Designing a nanobody against QueD from Ignisphaera aggregans

Target, 6-carboxytetrahydropterin synthase QueD: MRYRVGVREYFSAAHRIENHQGPCRNLHGHTYIVDVEVESNSLSEMNMVIDIILLKKIARDAIEVLDHTYLNEVFRDKNVTSELIATYILERICTSLKALGITFLGIKVRIYESPTSWIEVEYP

Starting nanobody: EVQLLESGGGLVQPGGSLRLSCAASGRTSSLNKMGWFRQAPGKGREFVATIWWVVGVTYYGDSVKGRFTISRDNSKNTAYLQMNSLRAEDTAVYYCAAASNPKINLYDPDSYDYWGQGTQVTVSS

In silico complex, binder last:
């Protein structure tokens, strides 16, 4: 038996397109939709993979440093990609779950960078 | 508090190899990043390599990419730096660094809360 529990969160952040020859920069704001999924083959004594309220808090805490920010400054990197963002969020969620002693088969983070495109990372 | 203990430094000839170890002890359950910086005489600390502790994704400084490999053993709370094809410019004190904070920039020393005392690596004929 495999169980999956997921939550959806969002954050809003901005990034800038660098232009070597133009001093004008286009600041682009985005709402990123973040899906977090925990997979397990077992349930707790409360018959849950993980409490959904707890998972939502863990996901919210993992993305809070990104919300209402300028991503190029937060990462100190000119090439902030959805892959980089998703990897960070994945590490934060996995760290939180392990610190709480919660076991899992896998964690997935999916980031929608637009309504029609997404990137997904998985651990392991 | 987390304590970091480096080992494995020493003298090696150009083209040789060394493996550094960094053992973490104390309150390690929330560590999320661990890595290596180095400092040559008269220079600031240079980023060498880091690893997202749980998920195992690795990052390298440009000067060591392809020659150095960072790894971890979560069961021993230990990170390793395999240094191959060593050159004279790799001579430095190598510092282990770690953190539990939410800072994202792995290349910046300010993103790390805990530091080892350093281990000397000398590459010389």
């Amino acid at each position: 038996m495999r169980y999956r529990v997921g939550v959806r969160e969002y954050f809003s952040a901005a990034h800038r397109i660098e232009n070597h020859q133009g001093p004008c920069r286009n600041l682009h704001g985005h709402t990123y939709i973040v899906d977090v999924e925990v997979e397990s083959n077992s349930l707790s004594e409360m018959n849950m993979v993980i409490d959904i309220i707890l998972l939502k808090k863990i996901a919210r805490d993992a993305i809070e440093v990104l919300d209402h920010t300028y991503l190029n400054e937060v990462f100190r990197d000119k090439n902030v990609t959805s892959e980089l963002i998703a990897t960070y969020i994945l590490e934060r969620i996995c760290t939180s779950l392990k610190a709480l002693g919660i076991t899992f088969l896998g964690i997935k983070v999916r980031i929608y960078e637009s309504p029609t495109s997404w990137i997904e990372v998985e651990y392991p | 508090e987390v304590q970091l203990l480096e080992s494995g430094g020493g003298l090696v000839q150009p083209g040789g190899s060394l493996r550094l170890s960094c053992a973490a002890s104390g309150r390690t359950s929330s560590l999320n990043k661990m890595g290596w910086f180095r400092q040559a005489p008269g220079k600031g600390r240079e980023f060498v390599a880091t690893i997202w502790w749980v998920v195992g994704v690795t990052y390298y400084g440009d000067s060591v990419k392809g020659r150095f490999t960072i790894s971890r053993d979560n069961s021993k709370n230990t990170a390793y730096l395999q240094m191959n094809s060593l050159r004279a410019e790799d001579t430095a004190v190598y510092y282990c660094a770690a953190a539990s904070n939410p800072k994202i920039n792995l290349y910046d020393p300010d993103s790390y809360d805990y530091w080892g005392q350093g281990t000397q690596v000398t590459v010389s004929s």

Residues are numbered sequentially along each chain, not by an antibody convention. All structures and effects described here are computed rather than measured, and real binding may differ.

The site is mostly helical. It includes the target's hydrophobic Val65, Val74 and Phe75, a loop bearing Arg76 and Asp77, a helical stretch from Leu84 to Ala99, and Tyr123 on a strand. The nanobody's CDR2 loop lies against Glu91, Cys94 and Tyr123, CDR3 covers Phe75 and Tyr88, and CDR1 sits near Thr95. Each variant is built on and compared with the baseline, the best design up to that point.

1. The first variant is L31W/I104A/N105S. The binder's Leu31 grazes the target's Glu91 and Thr95, Ile104 packs against Val65, Leu66, Val74, Phe75 and Tyr88, and Asn105 rests on Arg76. For this variant, predicted affinity improves greatly, and it becomes the baseline. Trp31 remains peripheral, Ala104 keeps only Phe75 and Tyr88, and Ser105 touches both Phe75 and Arg76. Elsewhere, the binder's Pro102 reaches Arg92, while Asn32 loosens from Glu91 and Thr95. Smaller side chains may let CDR3 seat better, but no single mutation can be credited.

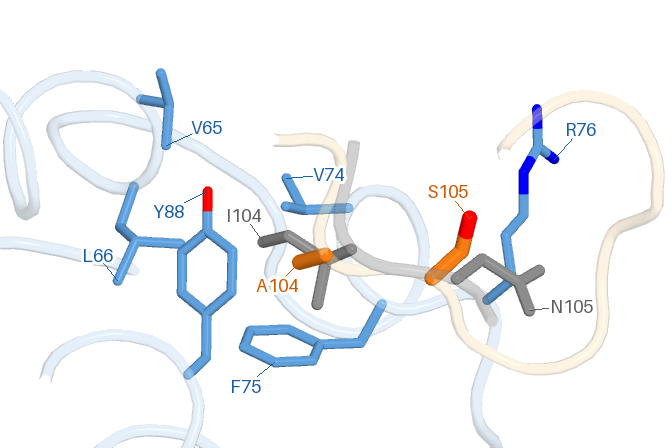
I104A and N105S beside the target's Phe75, Arg76 and Tyr88, with old side chains gray, new ones orange and target residues blue. Each close-up shows one of several predicted models, with close polar atoms joined by dashes; only those that persist from model to model count as bonds in the text.

2. In V54I/Y59F/Y107F, the binder's Val54 starts out packed against the target's Glu91, Cys94 and Tyr123, with backbone hydrogen bonds to Glu91 and Tyr123. Tyr59 lies on Leu84 and Tyr107 on Asp77. Following these mutations, the nanobody is predicted to bind much more weakly. Ile54 adds Thr95 and Lys98, Phe59 keeps Leu84, and Phe107 adds Arg76. These contacts do not explain the loss, although the missing tyrosine hydroxyls may matter.

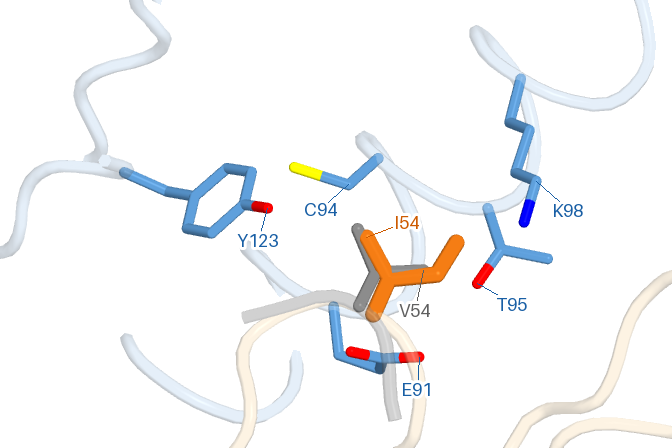
V54I among the target's Glu91, Cys94, Thr95, Lys98 and Tyr123.

3. Y59W enlarges the binder's aromatic ring that lies on the target's Leu84. Its modelled binding is far weaker than that of the baseline. Trp59 retains Leu84 and reaches Asp77, and the binder's Ala104 picks up Val74. The cause is not evident from the contacts, but covering more surface is clearly not enough.

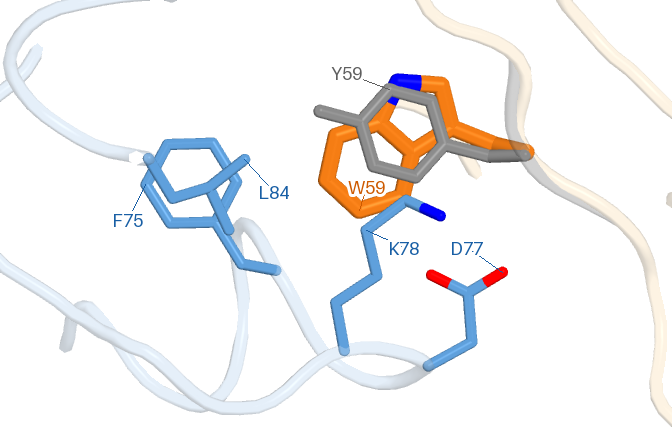
Y59W near the target's Asp77 and Leu84, with the old binder laid onto the new pose.

4. A104G removes the binder's methyl group that rests against the target's Phe75 and Tyr88. The calculations indicate that this strongly disfavors complex formation, and they give no reliable pose. Glycine both gives up nonpolar contact with the rings and makes the backbone more flexible, and either could unsettle CDR3.

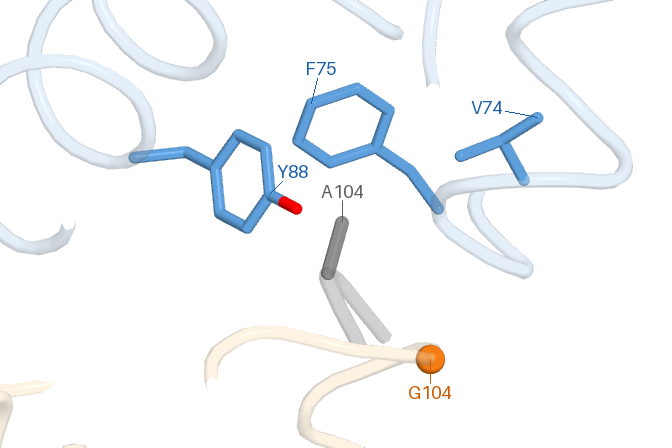
A104G overlaid on the baseline pose beside the target's Val74, Phe75 and Tyr88.

5. Next is S29D/V55N/L106V. The binder's Ser29 has no steady partner, and Leu106 only brushes the target's Phe75 and Leu84. Val55 packs against Leu90, Glu91, Cys94 and Tyr123, and its backbone hydrogen-bonds to Glu91. For this variant, predicted affinity declines sharply. The model cannot place the nanobody with confidence. Position 55 is the likeliest cause, being the most engaged of the three.

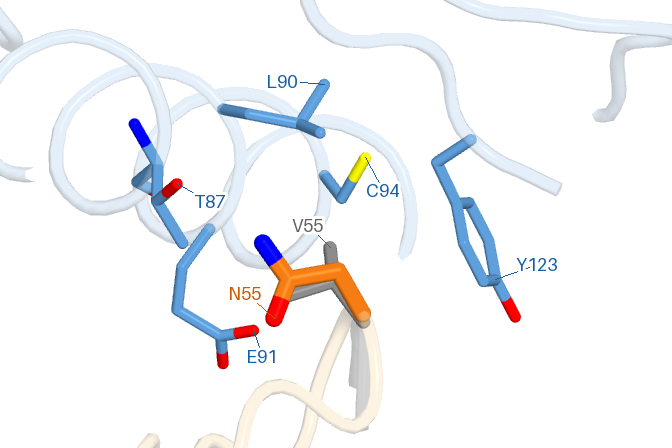
V55N overlaid on the baseline pose near the target's Leu90, Glu91, Cys94 and Tyr123.

6. V55N alone puts an amide where the binder's valine meets the target's Leu90, Glu91, Cys94 and Tyr123. Following this mutation, the nanobody is expected to bind far more weakly, again without a dependable pose. V55N is therefore sufficient to account for the previous result. An amide probably pays to shed its water in this largely nonpolar niche and gains little in return.

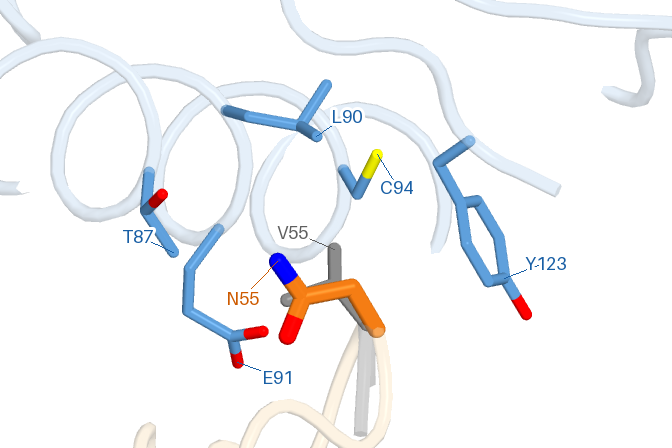
V55N by itself, overlaid on the baseline pose beside the target's Leu90, Cys94 and Tyr123.

7. A104D replaces the binder's alanine on the target's Phe75 and Tyr88 with an acid. Computed binding is much weaker than that of the baseline, and no convincing pose emerges. Burying a carboxylate against aromatic faces is costly, which suggests that this position needs a nonpolar side chain.

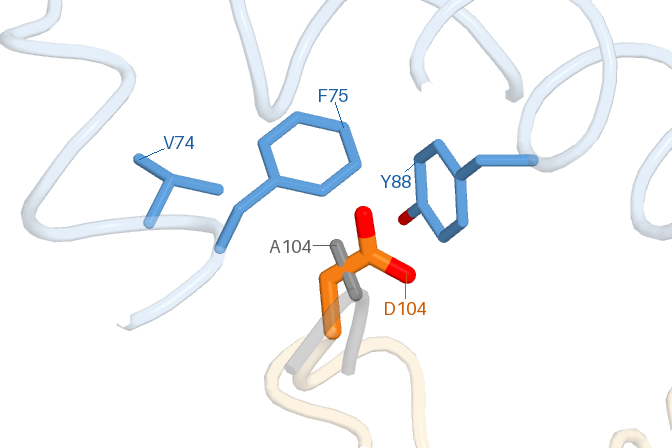
A104D overlaid on the baseline pose next to the target's Val74, Phe75 and Tyr88.

8. W52R/W53Q/Y107K replaces three aromatic residues of the binder. Trp52 packs against the target's Tyr88 and Glu91, Trp53 grazes Glu91, and Tyr107 lies on Asp77. The calculations indicate that these mutations heavily disfavor the complex. Arg52 forms a salt bridge with Glu91 and Lys107 another with Asp77, while Gln53 stays marginal. However, position 52 loses Tyr88, and the binder's Val54 loses its hydrogen bond to Glu91 and its packing against Glu91 and Tyr123. The charge pairs apparently cannot repay the disturbed fit of CDR2.

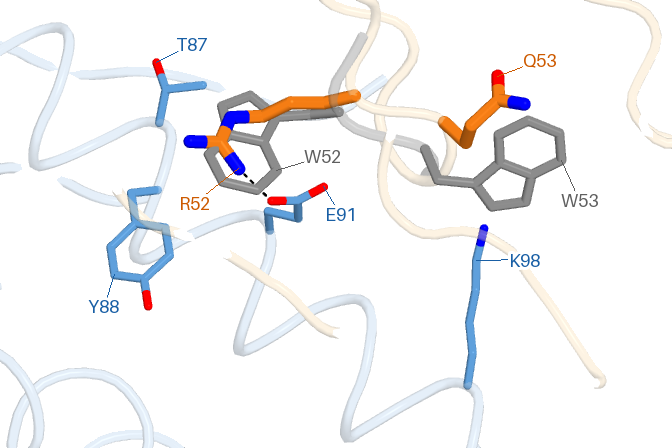
W52R and W53Q near the target's Thr87, Tyr88, Glu91 and Lys98.

9. In S29A/P102V/L106G, the most engaged residue is the binder's Pro102, which rests on the target's Arg92 and makes a backbone hydrogen bond to Tyr88. Ser29 has no steady contact, and Leu106 skims Phe75 and Leu84. For this variant, predicted affinity falls steeply. Val102 keeps Arg92 but loses the hydrogen bond, and neither Ala29 nor Gly106 holds a contact. The binder's Val54 and Val55 also lose their hold on Tyr123. Removing a proline and adding a glycine may loosen CDR3 enough to disturb the other loops.

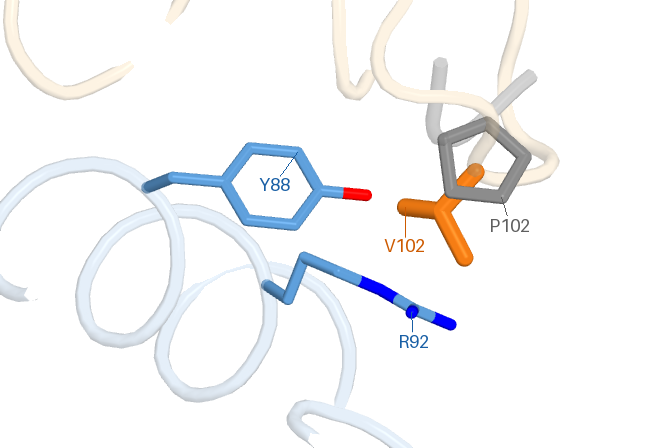
P102V beside the target's Tyr88 and Arg92.

10. S105A removes the hydroxyl from the binder's serine that touches the target's Phe75 and Arg76. Following this mutation, the nanobody is predicted to bind about as strongly as before, and the baseline keeps serine. Ala105 makes the same contacts, so the hydroxyl seems dispensable.

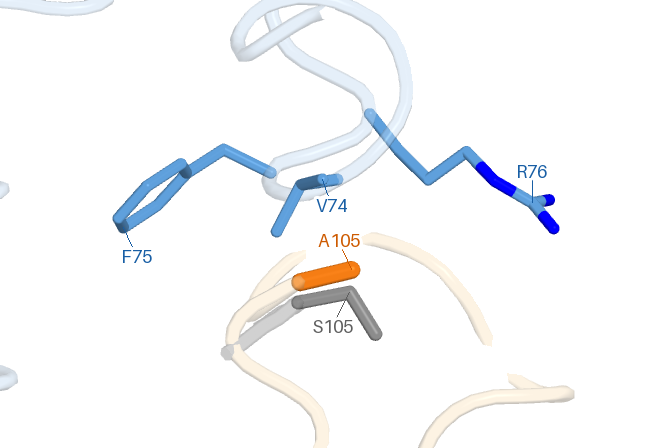
S105A next to the target's Val74, Phe75 and Arg76.

11. S30M/N32H/L106F enlarges three lightly engaged binder residues. Ser30 is just within reach of the target's Thr95, Asn32 of Glu91 and Thr95, and Leu106 of Phe75 and Leu84. Modelled binding is far weaker than that of the baseline. Met30 now meets Ala99, His32 meets Tyr88 and Glu91, and Phe106 meets Arg76. The pose shifts, however: the binder's Val54 loses its hydrogen bond to Tyr123, and Val55 leaves Leu90 and Cys94. Added bulk at the rim may lever CDR2 from its seat.

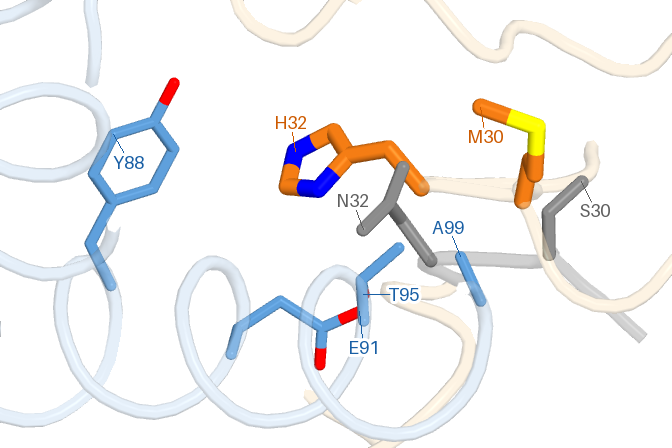
N32H and S30M near the target's Tyr88, Glu91, Thr95 and Ala99.

12. V54E/Y59W/Y107N alters the binder's valine on the target's Glu91, Cys94 and Tyr123, along with the tyrosines on Leu84 and Asp77. The calculations indicate that it strongly disfavors binding. Glu54 keeps the backbone hydrogen bonds and forms a salt bridge with Lys98, but no longer packs against Tyr123. Trp59 stays on Leu84, and Asn107 hydrogen-bonds to the backbone of Arg76. Since Y59W is damaging alone, the other two mutations cannot be judged separately.

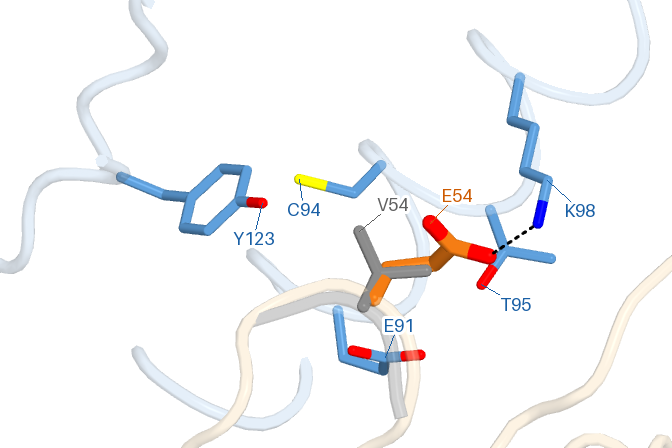
V54E among the target's Glu91, Cys94, Lys98 and Tyr123.

13. W52Q/V54T/V55I changes the binder's CDR2 residues that surround the target's Glu91 and also touch Tyr88, Leu90, Cys94 and Tyr123. For this variant, predicted affinity drops greatly, and the pose becomes uncertain. Losing an aromatic ring and adding polar groups plausibly spoils the packing, though the extra bulk of Ile55 may also contribute.

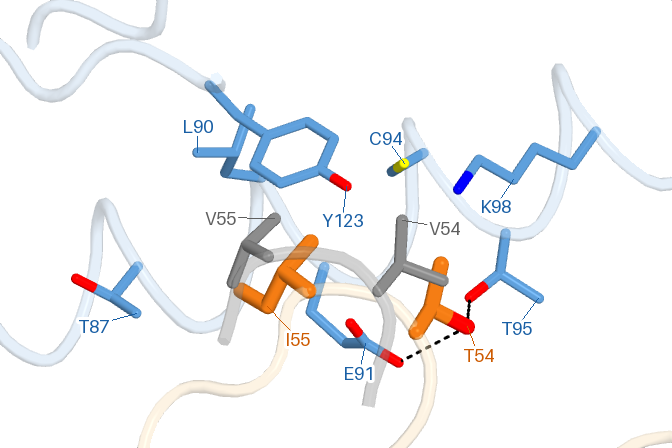
V54T and V55I near the target's Leu90, Glu91, Cys94 and Tyr123.

14. N32H/V55Y/Y59M changes the binder's Asn32, at the edge of the target's Glu91 and Thr95, Val55, against Leu90, Glu91, Cys94 and Tyr123, and Tyr59, on Leu84. Following these mutations, the nanobody is expected to bind much more weakly. No trustworthy pose is found. Tyrosine may be too large for the valine's niche, but its effect is not isolated.

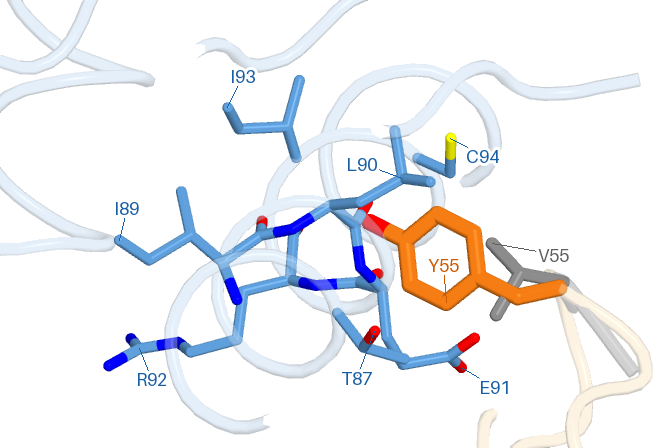
V55Y overlaid on the baseline pose near the target's Thr87, Leu90, Glu91 and Cys94.

15. N32L gives the binder a nonpolar side chain of similar size where asparagine only grazes the target's Glu91 and Thr95. Predicted binding is stronger than that of the baseline, and the mutation is carried forward. Leu32 packs against Glu91, Arg92 and Thr95, while the binder's Pro102 gives up Arg92. Even charged residues have hydrocarbon stems, and leucine probably covers these better than an amide does.

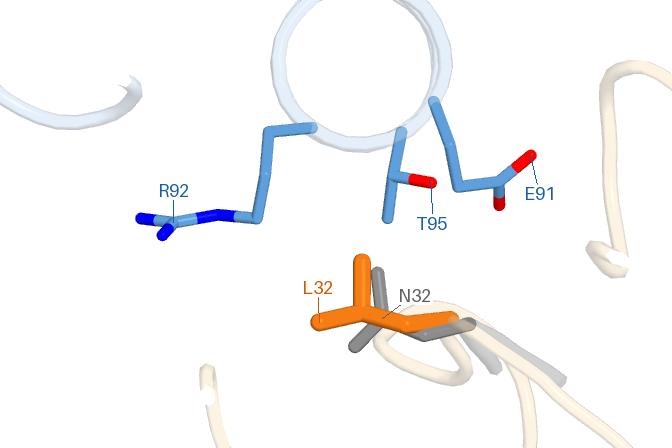
N32L beside the target's Glu91, Arg92 and Thr95.

16. Y59W/A104L/Y107L is built on this new baseline, in which the binder's Tyr59 touches the target's Leu84, Ala104 touches Phe75 and Tyr88, and Tyr107 touches Asp77. The calculations indicate that it greatly disfavors complex formation. Trp59 and Leu107 keep the same partners, and Leu104 adds Leu66 and Val74, but the binder's Leu32 loses Glu91. Leu104 resembles the original isoleucine and may crowd the site, although Y59W could explain the loss by itself.

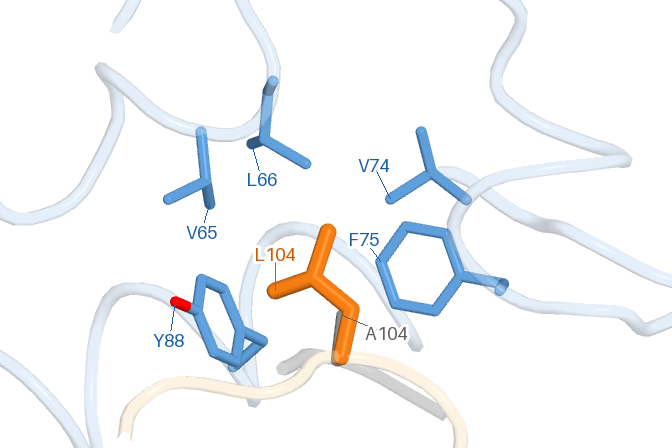
A104L among the target's Val65, Leu66, Val74, Phe75 and Tyr88.

17. W31K replaces the binder's tryptophan that skims the target's Glu91 and Thr95. For this variant, predicted affinity holds steady, and the baseline is retained. Lys31 is equally peripheral, though the binder's Leu32 loses its contact with Glu91. Tolerance of such different side chains suggests that position 31 contributes little, and that the gain in the first variant probably comes from CDR3.

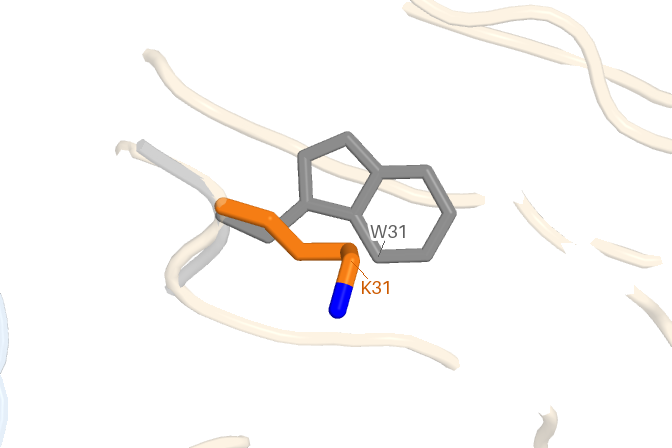
W31K, with no target residue close enough to be drawn.

The best design is variant 15, carrying L31W/N32L/I104A/N105S. It is predicted to bind far better than the starting nanobody, and its interface is modelled with confidence.

Final nanobody: EVQLLESGGGLVQPGGSLRLSCAASGRTSSWLKMGWFRQAPGKGREFVATIWWVVGVTYYGDSVKGRFTISRDNSKNTAYLQMNSLRAEDTAVYYCAAASNPKASLYDPDSYDYWGQGTQVTVSS

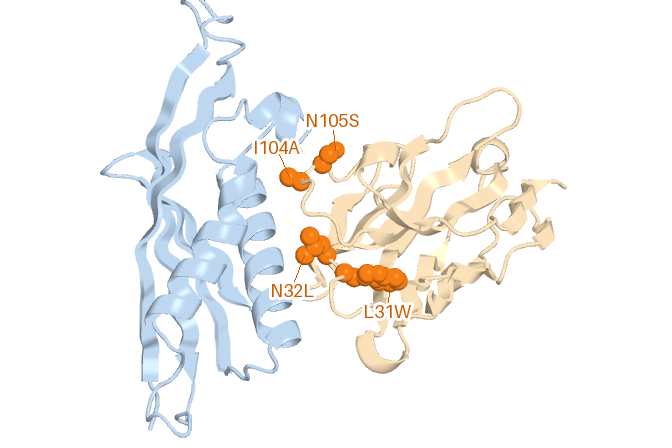
The final complex, with the target pale blue, the binder pale orange and the side chains that differ from the start as orange spheres.

For this target, the predictions favor close nonpolar packing held in place by backbone hydrogen bonds. In CDR2, they favor keeping the binder's Trp52 on the target's Tyr88 and Glu91, and the compact Val54 and Val55 against Glu91, Cys94 and Tyr123. In CDR1, they prefer leucine at position 32, across Glu91, Arg92 and Thr95. In CDR3, they favor Pro102 with its backbone bond to Tyr88, alanine at 104 against Phe75 and Tyr88, and serine or alanine at 105. The binder's Tyr59 on Leu84 and Tyr107 on Asp77 are best retained, although 107 is never changed alone, and its Asp108 pairs with the target's Arg76. Position 31 appears permissive.

The predictions argue most directly against asparagine at binder position 55, glycine or aspartate at 104, and tryptophan at 59. They also caution against extra bulk or new salt bridges that come at the expense of the fit of CDR2 against the target's helix.